Designing a nanobody against a VapC family toxin

The target is a VapC family toxin from a type II toxin-antitoxin system of Saccharibacillus brassicae. The site is a largely hydrophobic helical surface bordered by acidic residues.

Target sequence: MGRNFIFGRSGILIRPYQKDAGGVGLNYLFDTNAAIELSKVYKEPYENEVQSLFGKLLVQGSLVFYSVITQAEFLSGKSKVNNIDFVNYFELEEAEEFLSVTPIIAKTAGNLRDKLSTMDQPIKIKMPDALILATAITHDLVLVTADADFRFSKILGVETFIFKPAAGIEGI

Starting nanobody: EVQLVESGGGLVQAGESLRLSCAASGSISSNAPAGWYRQPPGKQREGVAAIKIDVPKGYAESVKGRFAISKANAKNTVYLQMNSLRPEDTAVYYCKVYQNGQDYWGQGTQVTVSS

Modelled complex:
Amino acid sequence: MGRNFIFGRSGILIRPYQKDAGGVGLNYLFDTNAAIELSKVYKEPYENEVQSLFGKLLVQGSLVFYSVITQAEFLSGKSKVNNIDFVNYFELEEAEEFLSVTPIIAKTAGNLRDKLSTMDQPIKIKMPDALILATAITHDLVLVTADADFRFSKILGVETFIFKPAAGIEGI
Amino acid sequence: EVQLVESGGGLVQAGESLRLSCAASGSISSNAPAGWYRQPPGKQREGVAAIKIDVPKGYAESVKGRFAISKANAKNTVYLQMNSLRPEDTAVYYCKVYQNGQDYWGQGTQVTVSS
């Protein structure tokens, strides 16, 4: 499956960040578990794998996006998040990095979920995951996820960065 | 429109510290990515440190553990604390803010570290 830039009915196409000649200008979609990892607070200089990736991306000018699905899922657990600035950040209504579920994304999610369920070795994914994956496809983003089962996304032409959540370092 | 002014540069000896400040003249969103970049003599500009919200932050590998970036949103100011300076940290340091699809750059401040 190839990736495309799609002009939706809203008329806005989001282009990935592009670097000068000689560089790779990849942009990223962080899923809910990635957002949770990013929100964790530790004593410096310790950082988890997602924070390390995010810092590298920030320095090189790559953009990080989230689906509004991730926004909703993160906020549903906000009482457990010990990082008020990050919670306030996820409360924003108009930040351009929170990508809407457009009709094109919704149709893509439904169609890919149907396609995966009818394969010789069926893959079942929940609708929120299908919407996040469809967002990555539509916007040509590298998906950052803790779910190693997303390796199947390569058959859909989606690059993934799979991380392991940090264990036992909470509340610092 | 946002105008950025860097300050705090100067000549110091290896092992000393400096604190760079980047004051913005316009409104900066609290979630706008901001960063410090440097151009060593005869080299291309390179990223040093970046911040979007207070946690997490990003650093170039060569400055991790020595430099610390921070924001004071109430003051529209971005800081770079530079500790344990080395001669290879000698460069013009630029502040950048990304907002509304555009990069805004300061004019730069010279940091020179003598051995």

Numbering is sequential along each chain. All structures are computed rather than measured, and every verdict on binding is a prediction drawn from the modelled interface.

Q: What does I53->T in CDR2 do to the starting design?

A: It ranks about the same, so the start remains the running best. Isoleucine rests against target F86 and Y89, while the smaller threonine keeps only Y89. Binder K52 also loses target F54, at no evident cost.

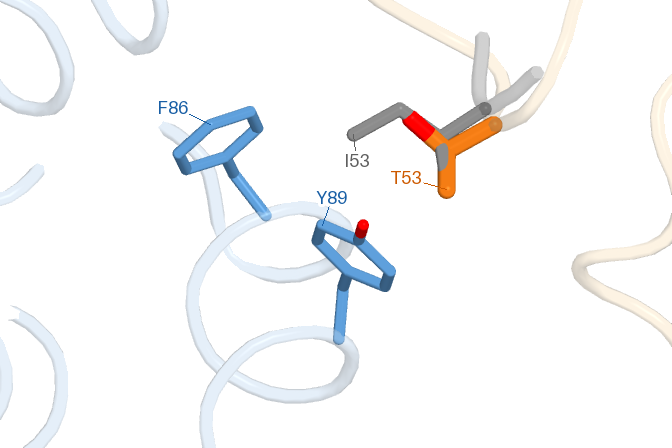
I53->T beside target F86 and Y89, with the old side chain gray, the new one orange and target residues blue. Here and below, any dashes link polar atoms that lie close in one sampled model; a bond that most other predictions lack is treated as absent in the text.

Q: How does A50->I in CDR2 fare?

A: It ranks worse. Alanine nestles against target L58 and V59, and with isoleucine the nanobody has no reliable placement. The spot may be too tight for a branched side chain.

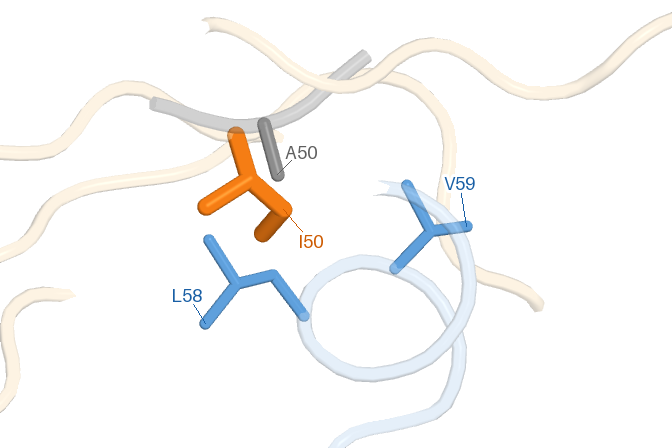
A50->I beside target L58 and V59.

Q: What about I53->N/K57->Y, both in CDR2?

A: This is a poorer predicted binder, with an uncertain pose. Polar asparagine may suit target F86 and Y89 less than isoleucine does, but replacing K57, which grazes target E44 and G55, could also matter.

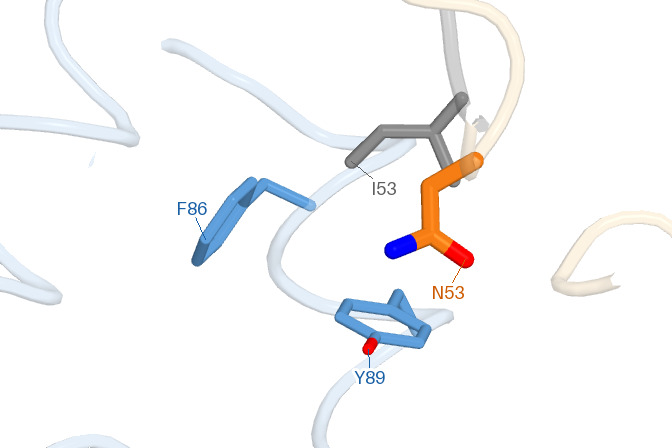
I53->N overlaid on the earlier pose, with target F86 and Y89.

Q: What follows from G58->D in CDR2?

A: It is predicted to weaken binding. Glycine brushes target G55, L58 and V59, whereas the mutant does not dock convincingly. Aspartate probably crowds this nonpolar stretch of helix.

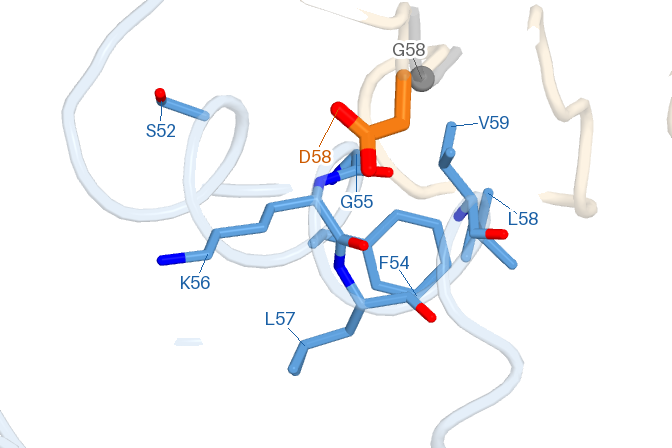
G58->D overlaid on the earlier pose, with target G55, L58 and V59.

Q: How does the CDR2 pair K52->Y/G58->N compare?

A: The modelled interface deteriorates, leaving no dependable pose. Binder K52 lays its chain along target F54, L58 and Y89 and forms a salt bridge with E97. Tyrosine cannot supply that charge, though its effect is entangled with the loss of glycine.

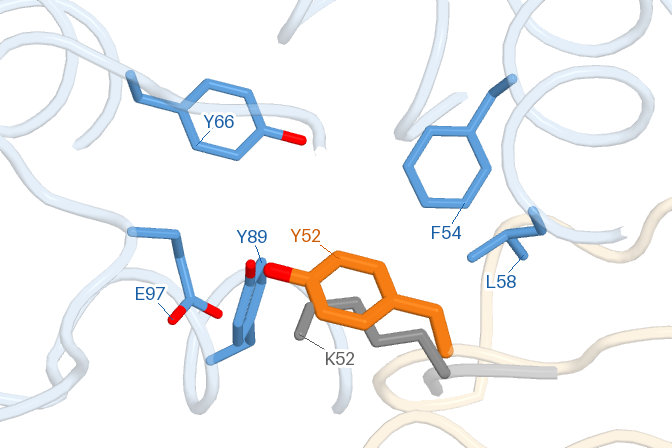
K52->Y overlaid on the earlier pose, with target F54, L58, Y89 and E97.

Q: And G58->R alone?

A: It ranks worse, and its placement is unclear. Since both charges fare poorly beside target G55, L58 and V59, limited space or a need for glycine's flexibility seems the likelier cause.

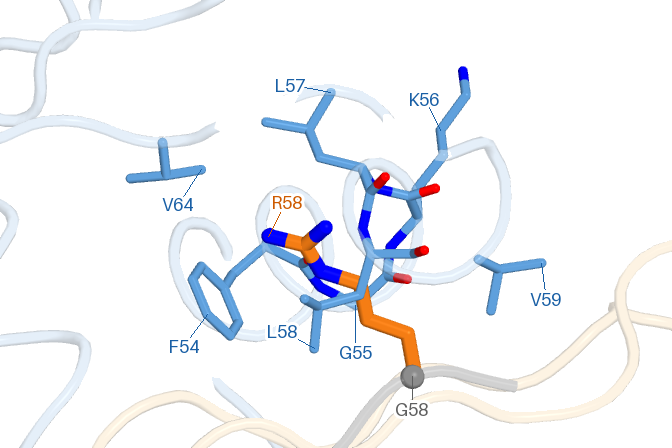
G58->R overlaid on the earlier pose, with target G55, L58 and V59.

Q: What happens with A50->S/G58->S?

A: The pair is predicted to diminish binding. Both original residues face target L58 and V59, and no trustworthy pose survives their replacement. Small hydroxyl groups may be unwelcome there, but either mutation could be responsible.

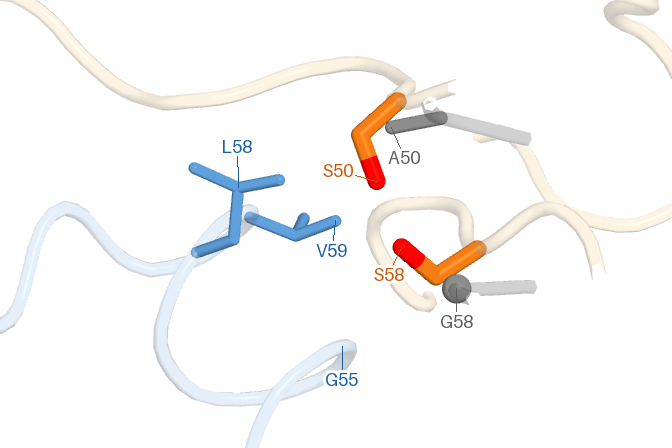
A50->S/G58->S beside target G55, L58 and V59.

Q: How does S30->F/G101->S, in CDR1 and CDR3, fare?

A: It ranks better and becomes the running best. S30 has no lasting contact, whereas F30 lies against target N88 and Y89. G101 only skims target E96, whereas S101 hydrogen-bonds to it through both backbone and side chain. The new packing, the polar bonds or both could explain the gain.

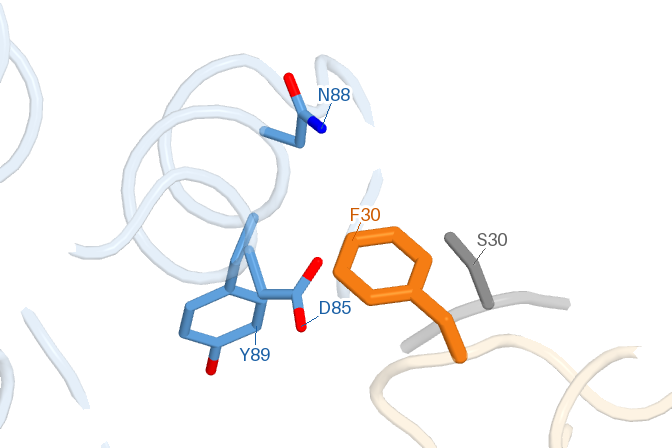
S30->F beside target D85, N88 and Y89.

Q: What does N31->L/A50->I, in CDR1 and CDR2, do to this design?

A: It makes a far poorer predicted binder that cannot be placed with confidence. Beforehand, N31 touches target Y89, and A50 touches target L58 and V59. A50->I already ranks worse alone, so leucine's share is unknown.

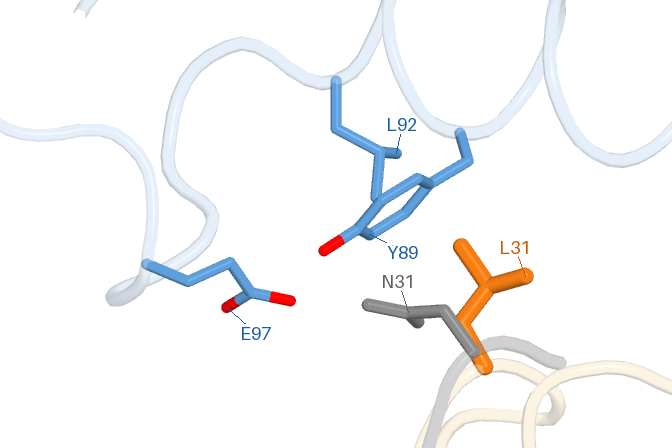
N31->L overlaid on the earlier pose, with target Y89, L92 and E97.

Q: What about P56->R/G58->T in CDR2?

A: The modelled interface deteriorates sharply, and the pose becomes uncertain. Proline sits against target L38 and F54. Arginine would bring charge to that hydrophobic patch, while threonine may crowd target G55 and V59.

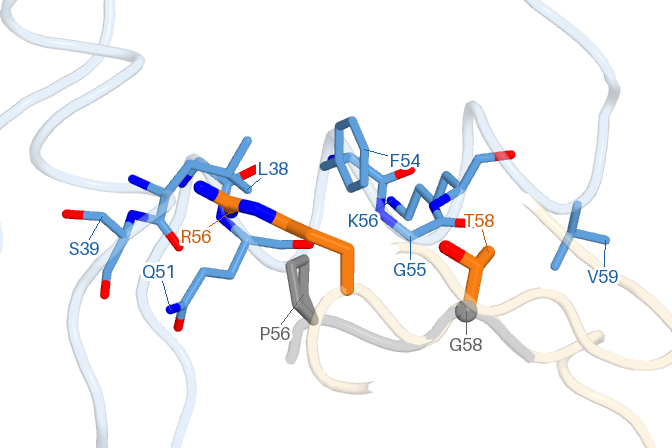
P56->R/G58->T overlaid on the earlier pose, with target L38, F54, G55 and V59.

Q: How does A50->I fare with F30 and S101 in place?

A: It ranks far worse, again without convincing docking. The added contacts apparently cannot make up for disturbing alanine's fit against target L58 and V59.

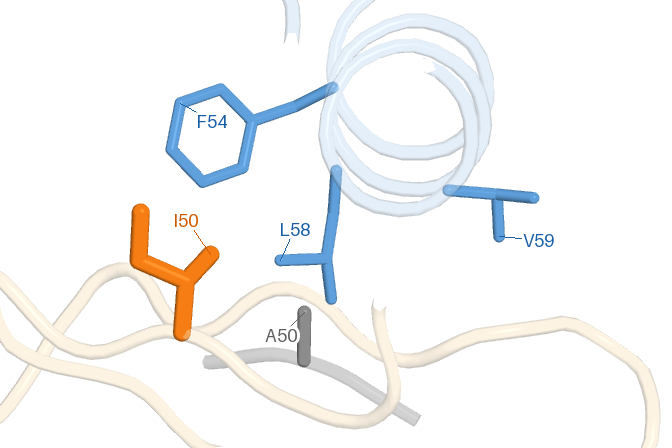
A50->I beside target F54, L58 and V59.

Q: What follows from G58->H/Q102->Y, in CDR2 and CDR3?

A: The pair is predicted to weaken binding greatly, and no reliable pose emerges. Q102 has no consistent contact to lose, so histidine's bulk beside target G55 and V59 is the likelier cause, though it is not tested alone.

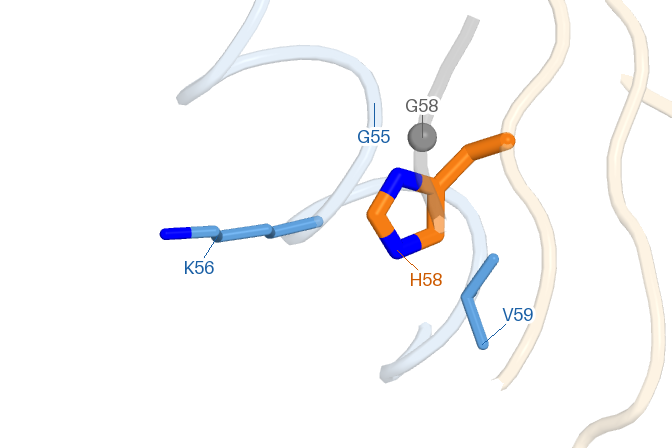
G58->H beside target G55, K56 and V59.

Q: What does P56->F in CDR2 do?

A: It is predicted to boost binding greatly and is carried forward. Phenylalanine keeps proline's contacts with target L38 and F54 and also reaches F86, probably filling the hydrophobic patch more fully. Elsewhere, binder N31 gains a hydrogen bond to target E97, binder V55 meets target D85, and the backbone of binder N100 hydrogen-bonds to target E96.

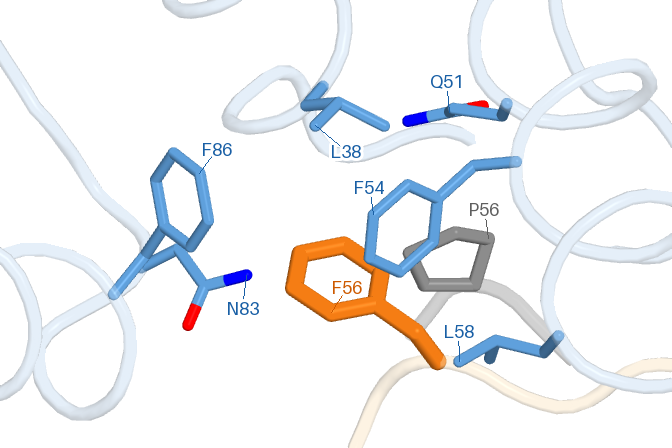
P56->F beside target L38, F54 and F86.

Q: How does F56->G/G58->P compare?

A: It ranks far worse, with no settled placement. Glycine removes the ring that touches target L38, F54 and F86, and proline constrains the backbone near target G55 and V59. Either could account for the drop.

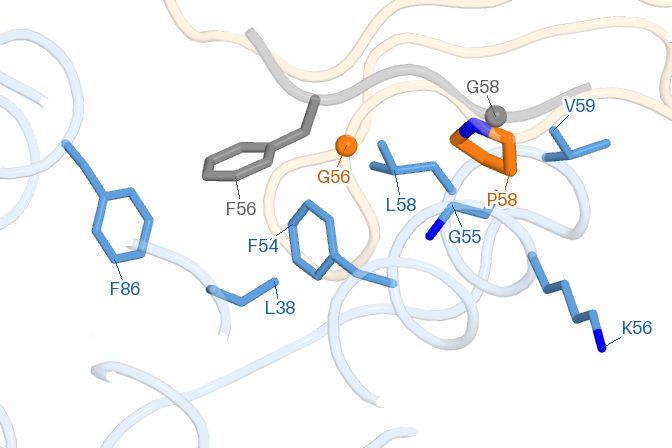
F56->G/G58->P overlaid on the earlier pose, with target L38, F54, G55, V59 and F86.

Q: What happens with S29->L/I53->L, in CDR1 and CDR2?

A: The modelled interface improves, and both mutations join the running best. Position 29 makes no lasting contact either way. I53 here touches target D85 and Y89, while L53 touches F86 and Y89, plausibly a better hydrophobic match. Binder F30 gains target D85 and N88, while the contacts just made by binder V55 and N100 disappear. Neither mutation can be credited alone.

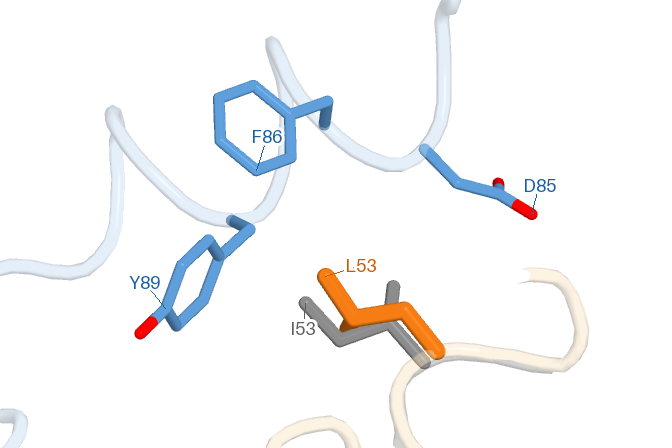
I53->L beside target D85, F86 and Y89.

Q: What about N31->I/G58->S, in CDR1 and CDR2?

A: This is a poorer predicted binder. I31 keeps target Y89 and L92 and adds A95, but loses asparagine's hydrogen bond to E97. S58 presses against target G55 and hydrogen-bonds to its backbone. The pose shifts: binder N100 regains its bond to target E96, but binder F30 leaves target D85, N88 and Y89. The losses seem to outweigh the new contacts.

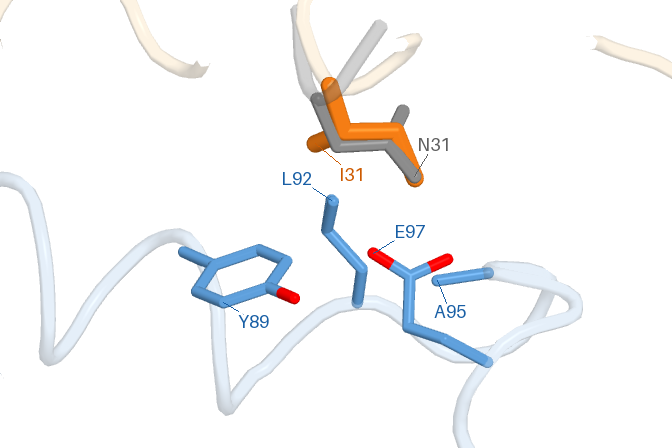
N31->I beside target Y89, L92, A95 and E97.

The best design overall carries S29->L/S30->F/I53->L/P56->F/G101->S. It ranks far better than the start, and its interface is confidently modelled.

Final nanobody: EVQLVESGGGLVQAGESLRLSCAASGSILFNAPAGWYRQPPGKQREGVAAIKLDVFKGYAESVKGRFAISKANAKNTVYLQMNSLRPEDTAVYYCKVYQNSQDYWGQGTQVTVSS

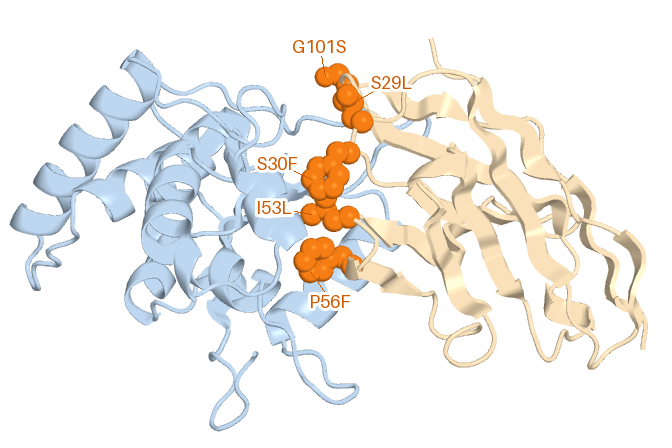
The whole final complex, with the target pale blue, the binder pale orange and side chains that differ from the start as orange spheres.

The predictions favor a CDR2 that covers the target's hydrophobic surface. The clearest gain is an aromatic ring at binder position 56, against target L38, F54 and F86. Alongside it, leucine at 53 meets target F86 and Y89, although threonine is tolerated in the starting design, and lysine at 52 combines nonpolar packing with a salt bridge to target E97.

Around that core, the favored design has phenylalanine at 30 against target Y89, with small hydrogen-bond donors at 31 and 101 facing target E97 and E96. These choices, like K52 and L53, are less certain because their evidence comes from paired mutations.

The predictions also favor keeping alanine at binder position 50 and glycine at 58: every design that replaces either ranks worse. Avoid added bulk at those two positions, and be wary of a charged or missing side chain at 56.